# Nanobody substitutions at the beta sheet of an acylphosphatase

The target is an acylphosphatase from Eubacteriales, a small enzyme that hydrolyses acyl phosphates. The site lies mainly on its beta strands and takes in an adjoining loop.

Target sequence: MKRYYIIVEGRVQGVGFRYFVQSIAAGYGLTGWVRNLENGMVDMEVQGEDALIHKFMTAVRKGNHFIRVEDYSMKPIALGVDSKFKIKY

Starting nanobody: DVQLVESGGGLVQPGGSLRLSCAASGRTFSIKRMGWFRQAPGKEREFIGAIFWVGGRTYYALSEKGRFTISRDNSKNTLYLQMNSLRPEDTAVYYCAAATYLYDAKRFKGDYWGQGTLVTVSS

All structures and binding outcomes here are computer predictions, not measurements. Numbering is sequential along each chain and follows no antibody scheme.

At the start, Lys32 in the binder's CDR1 forms a salt bridge with target Asp71 and a hydrogen bond to the backbone of target Tyr72. In CDR2, Phe52 rests against target Glu9 and Met41. In CDR3, Leu102 lies across target Ile7, Met41, Tyr72 and Ser73.

## Step 1: V54K and Y103S

V54K with Y103S is predicted to improve binding over the start, and both carry forward. In CDR2, Lys54 keeps valine's contact with target Asp71 and adds a salt bridge. In CDR3, Ser103 only grazes the target, as tyrosine does. The charge pair is a plausible reason, though neither substitution is tested alone.

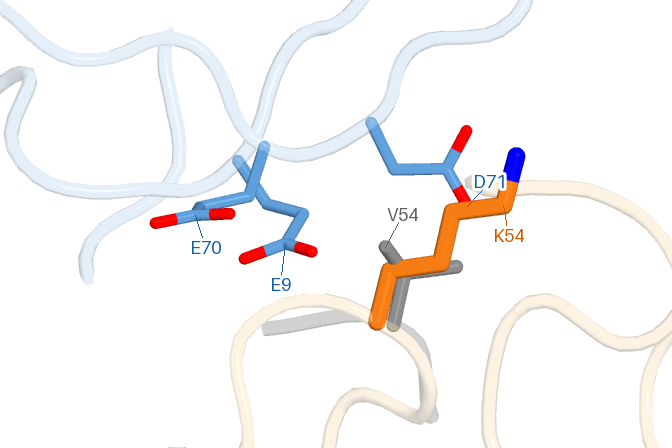
V54K beside target Glu9, Glu70 and Asp71, with the old side chain gray, the new one orange and target residues blue. Here and below, any dashes link polar atoms that lie close in one sampled model; the description keeps to bonds found in a majority of the models.

## Step 2: F29S and A99I

F29S with A99I ranks far lower than the running best and is dropped. CDR1 position 29 has no stable target contact either way. Unlike alanine, Ile99 in CDR3 reaches target Asn39 and Met41, but the nanobody now sits differently. The added bulk or the lost phenylalanine may reshape the loops.

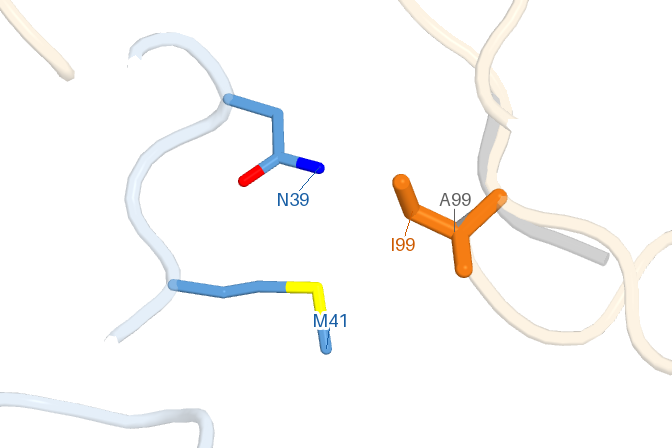
A99I near target Asn39 and Met41, with the old binder laid onto the new pose.

## Step 3: I31L and F52I

I31L with F52I is predicted to impair binding severely, so neither is kept. Beforehand, Ile31 in CDR1 has no steady partner, while Phe52 covers target Glu9 and Met41. The variant cannot be placed reliably, leaving no new contacts to explain the loss.

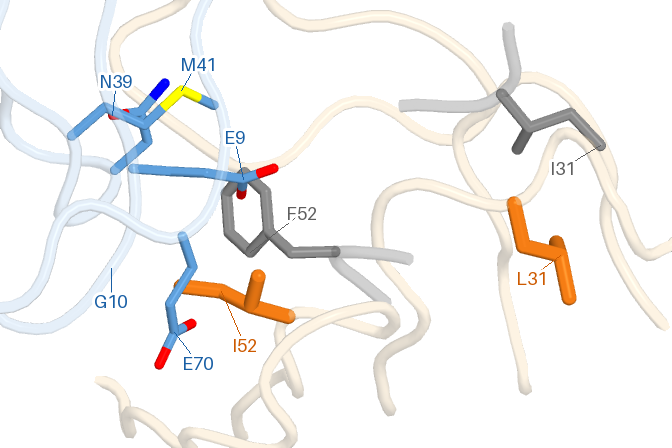
F52I and I31L with target Glu9, Gly10, Asn39, Met41 and Glu70.

## Step 4: K54H and G55H

K54H with G55H ranks far worse and is discarded. Its binding geometry is uncertain. Histidine, being mostly neutral, is probably a poor substitute in the Lys54 salt bridge to target Asp71. A ring at binder position 55 could also disturb glycine's backbone hydrogen bond to target Glu9.

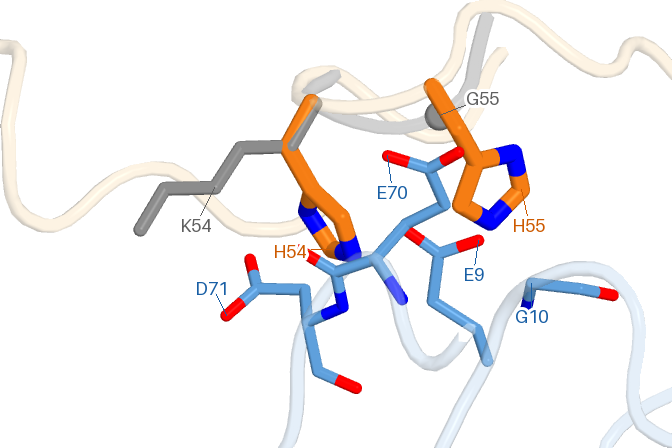
K54H and G55H laid onto the earlier pose, with target Glu9, Gly10, Glu70 and Asp71.

## Step 5: Y101F and S103Y

Y101F with S103Y ranks higher and becomes the running best. Going in, Tyr101 of CDR3 only brushes target Ser73, whereas Phe101 settles against Tyr5, Ile7, Ser73, Met74 and Lys75. Losing the hydroxyl plausibly lets the ring bury itself more fully. The restored Tyr103 remains peripheral, and binder Leu102 gains contact with target Asp71.

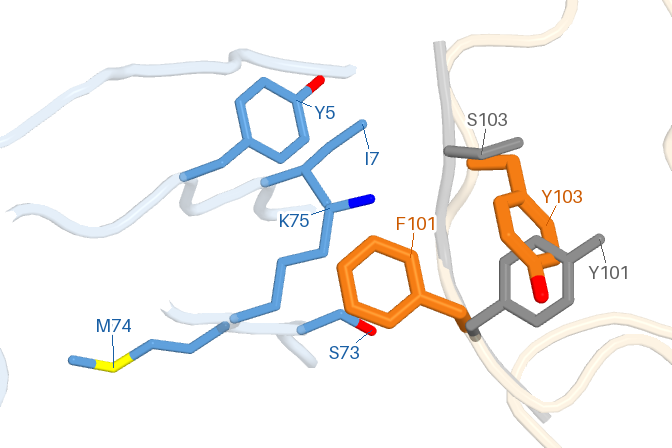
Y101F and S103Y with target Tyr5, Ile7, Ser73, Met74 and Lys75.

## Step 6: F52S, G55S and R57S

The combination of F52S, G55S and R57S ranks lower and is set aside. In CDR2, Ser52 and Ser55 both hydrogen bond to target Glu9, but the Phe52 packing and the Arg57 bond to the backbone of target Asn39 disappear. CDR3 also loosens: Leu102 leaves target Ile7 and Met41, and Asp104 leaves target Leu37. The polar bonds apparently do not repay those losses.

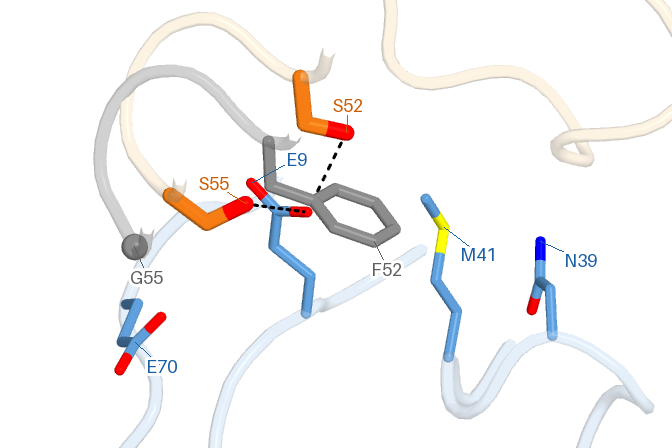
F52S and G55S with target Glu9, Asn39, Met41 and Glu70.

## Step 7: R33Q, F52G and K106S

Together, R33Q, F52G and K106S are predicted to improve binding, and all carry forward. CDR1 position 33 skims target Met41 before and after. At this stage, neither lysine nor serine at CDR3 position 106 holds a target contact. Gly52 gives up the ring's packing and only grazes target Glu9.

The neighbours change more. Binder Arg57 trades its bond to target Asn39 for contact with Gly10 and a salt bridge to Glu70, while binder Tyr59 gains a hydrogen bond to target Glu9. Removing the ring may allow this arrangement, which seems to outweigh losing the Gly55 bond to target Glu9 and the Lys32 packing against target Asp71.

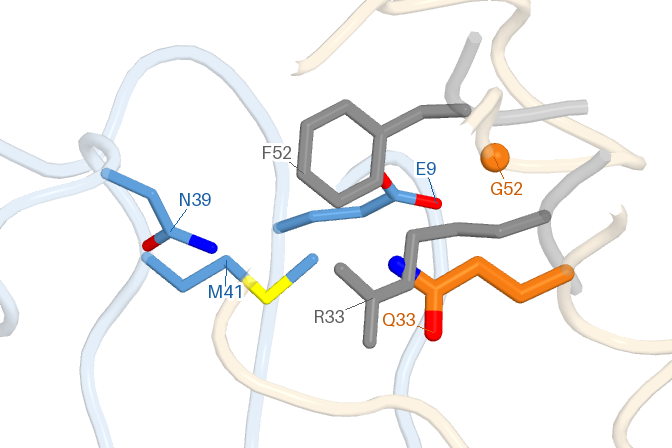
F52G and R33Q with target Glu9, Asn39 and Met41.

## Step 8: K54R and F101Y

K54R with F101Y ranks far lower, and the running best stands. Arg54 makes a salt bridge to target Asp71, which Lys54 by now only leans against. Tyr101 retains target Ser73 and Lys75 but loses Tyr5, Ile7 and Met74. That mirrors step 5 and suggests the hydroxyl is the liability.

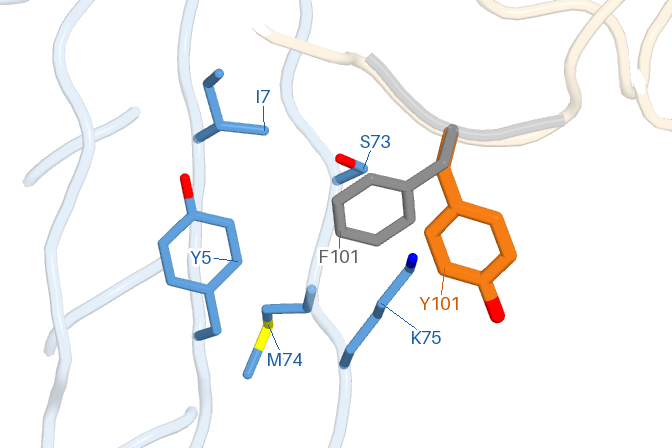
F101Y with target Tyr5, Ile7, Ser73, Met74 and Lys75.

## Step 9: G55P and Y103G

G55P with Y103G is predicted to impair binding greatly and is not retained. Pro55 loses glycine's light contact with target Glu9 and Glu70. Gly103 swaps tyrosine's glancing contacts for a backbone hydrogen bond to target Asn39. Binder Lys54 and Arg107 gain salt bridges to target Asp71 and Asp43 respectively, although Arg107 also nears the like charge of target Arg35. These mixed contacts do not explain so large a drop.

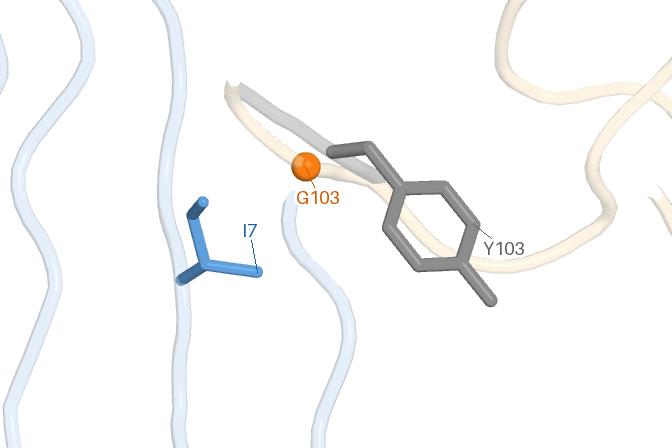
Y103G beside target Ile7.

## Step 10: L102G and Y103G

L102G with Y103G ranks far worse and is dropped. In the running best, Leu102 spans target Ile7, Glu9, Asp71, Tyr72 and Ser73, and its backbone hydrogen bonds to that serine. The variant has no dependable placement, plausibly because adjacent glycines remove this hydrophobic anchor and make CDR3 more flexible.

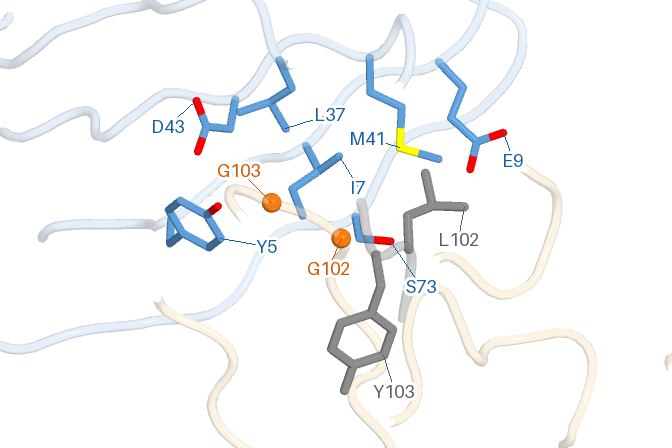
L102G and Y103G with target Tyr5, Ile7, Glu9, Leu37, Met41, Asp43 and Ser73.

## Step 11: K32F and R57H

K32F with R57H ranks far below the running best, and neither stays. No trustworthy complex emerges. The substitutions remove the positive charges paired with target Asp71 and Glu70, a likely cost against such an acidic patch.

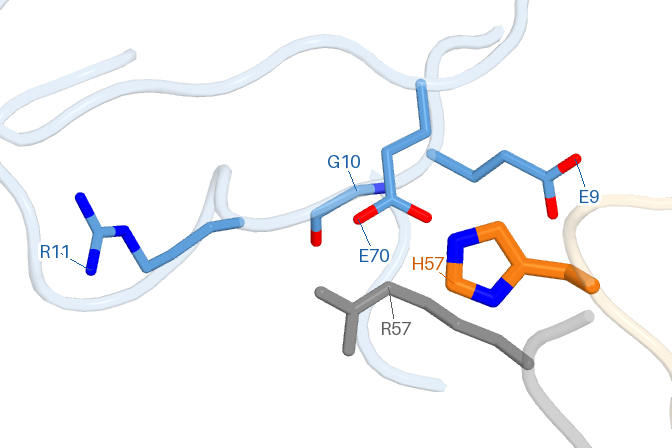
R57H with target Glu9, Gly10, Arg11 and Glu70.

## Step 12: G52Q, L102V and Y103V

G52Q, L102V and Y103V are predicted to impair binding sharply and are discarded. The nanobody's position is unresolved. Gln52 could crowd the space near target Glu9, and Val102 may be too short to span the strands as leucine does, but the effects cannot be separated.

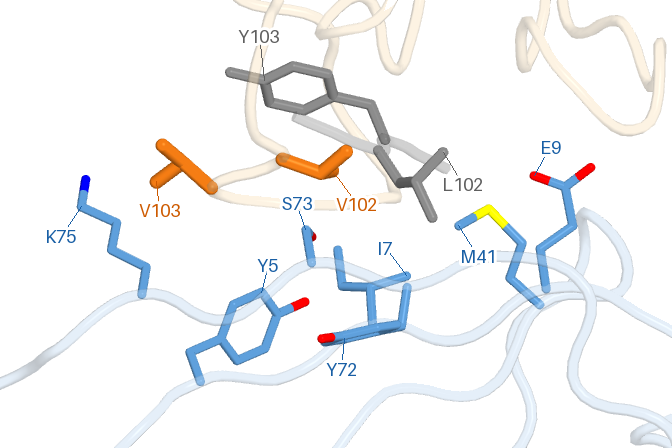
L102V and Y103V with target Tyr5, Ile7, Glu9, Met41, Tyr72, Ser73 and Lys75.

## Step 13: K32R, D104S and A105G

With K32R, D104S and A105G, the design ranks about level, so the running best is unchanged. Arg32 preserves the salt bridge to target Asp71 but not the bond to Tyr72. In CDR3, Ser104 keeps aspartate's hydrogen bond to target Asn39 while losing Leu37, and position 105 still just skims that asparagine. The retained polar contacts may be enough.

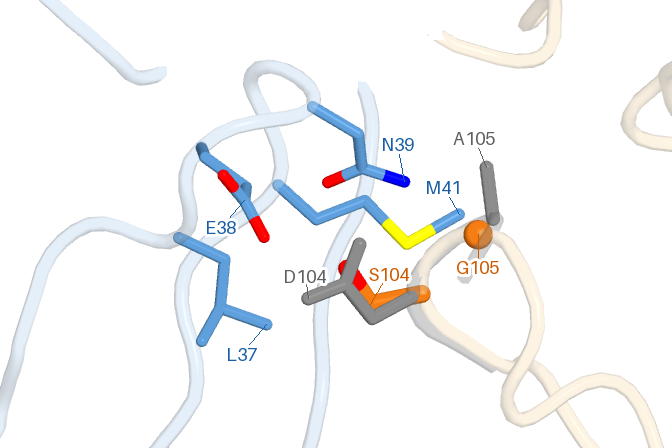
D104S and A105G with target Leu37, Glu38, Asn39 and Met41.

## Step 14: R57E and Y59E

R57E with Y59E ranks far worse and is left behind. Glu57 loses arginine's hold on target Gly10 and Glu70. Glu59 hydrogen bonds to target Asn39 but lacks tyrosine's contacts with Glu9 and Met41. New backbone bonds elsewhere do not compensate, and repulsion from the target's glutamates is a reasonable explanation.

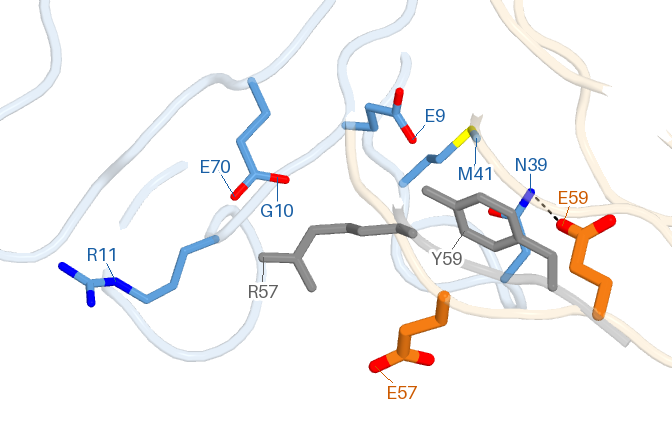
Y59E and R57E with target Glu9, Gly10, Arg11, Asn39, Met41 and Glu70.

## Step 15: Y59V and A105N

Y59V with A105N is predicted to impair binding heavily, so neither carries forward. Asn105, like alanine, only brushes target Asn39. Val59 still meets that residue but loses target Glu9 and Met41, and binder Arg57 lets go of target Gly10 and Glu70. Tyr59 may therefore both contact the target and help position Arg57.

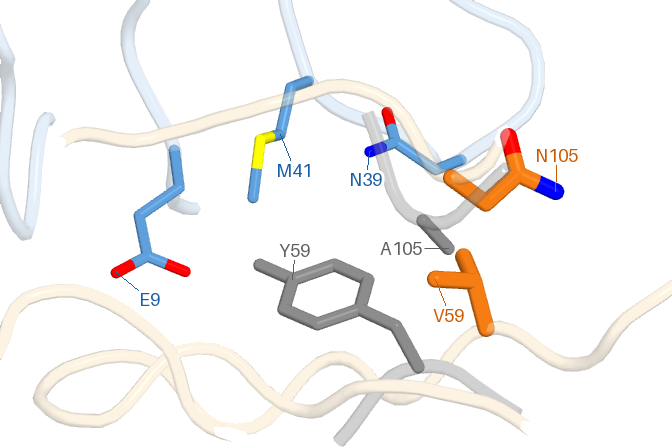
Y59V and A105N with target Glu9, Asn39 and Met41.

## Step 16: K54N and F101W

K54N with F101W ranks lower and is not kept. Asn54 stays against target Asp71 and adds a hydrogen bond, while Trp101 touches the same residues as phenylalanine. The contacts leave the decline unexplained, though lost positive charge or a bulkier ring could contribute.

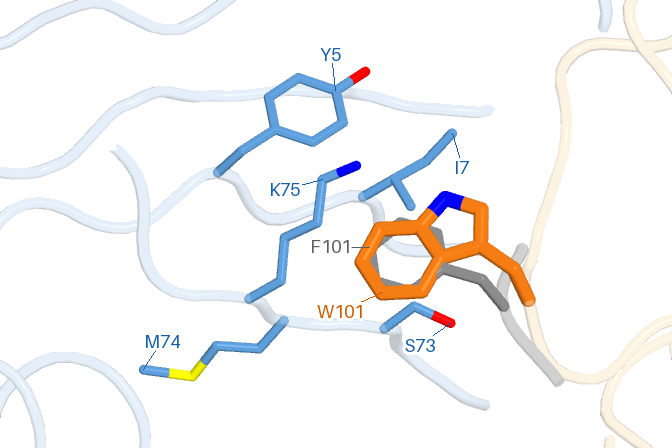
F101W with target Tyr5, Ile7, Ser73, Met74 and Lys75.

## Step 17: K32R and L102W

K32R with L102W ranks far lower and is dropped. The variant has no reliable binding geometry. Because Arg32 is tolerated in step 13, suspicion falls on Trp102, which may be too large for leucine's place between target Ile7 and Ser73.

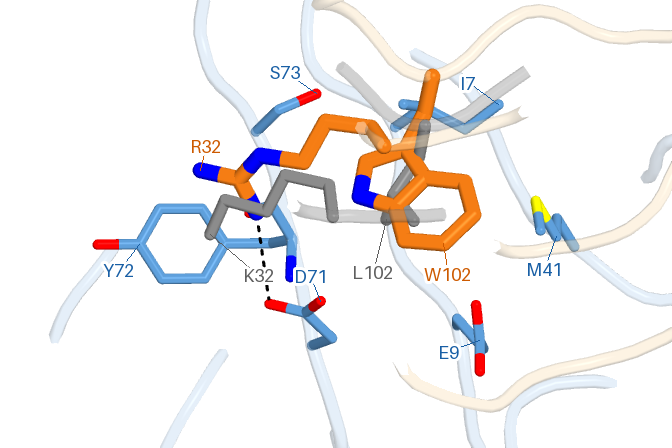
L102W and K32R with target Ile7, Glu9, Met41, Asp71, Tyr72 and Ser73.

## The resulting design and what the target favors

The overall best is the step 7 design, which ranks far higher than the start. It carries R33Q, F52G, V54K, Y101F and K106S, with position 103 back to tyrosine.

Final sequence: DVQLVESGGGLVQPGGSLRLSCAASGRTFSIKQMGWFRQAPGKEREFIGAIGWKGGRTYYALSEKGRFTISRDNSKNTLYLQMNSLRPEDTAVYYCAAATFLYDASRFKGDYWGQGTLVTVSS

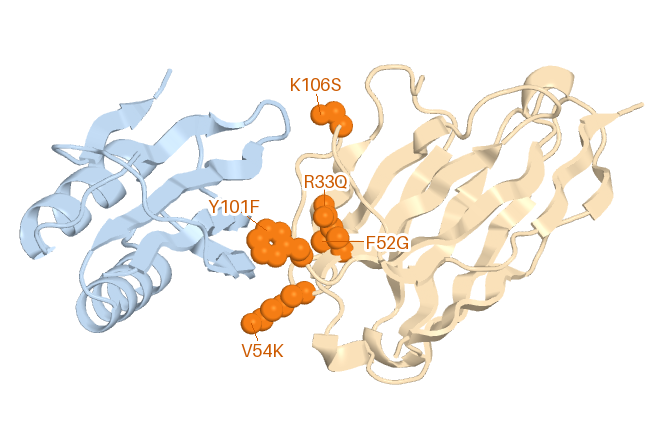
The whole final complex, with the target pale blue, the binder pale orange and side chains that differ from the start as orange spheres.

This interface is modelled with confidence, but substitutions always come in groups, so preferences at single positions are inferences.

In CDR3, the predictions favor hydrophobic side chains of matching size. Phe101 covers the patch around target Tyr5, Ile7 and Met74, and Leu102 spans the strands with a backbone bond to target Ser73. Binder position 104 appears to accept either aspartate or serine as a hydrogen-bond partner for target Asn39.

Toward the target's acidic residues, they favor positive charge: lysine or arginine at binder position 32 and lysine at 54 facing Asp71, and arginine at 57 facing Glu70. Binder Tyr59 links target Glu9, Asn39 and Met41, an arrangement that appears alongside glycine at 52.

The predictions disfavor acidic or shortened side chains at binder positions 57 and 59, loss of the charges at 32 and 57, tyrosine at 101, and shrinking or enlarging Leu102. Every variant that replaces Gly55 also ranks lower. Above all, they favor preserving the close fit of Phe101 and Leu102 over adding another hydrogen bond or salt bridge.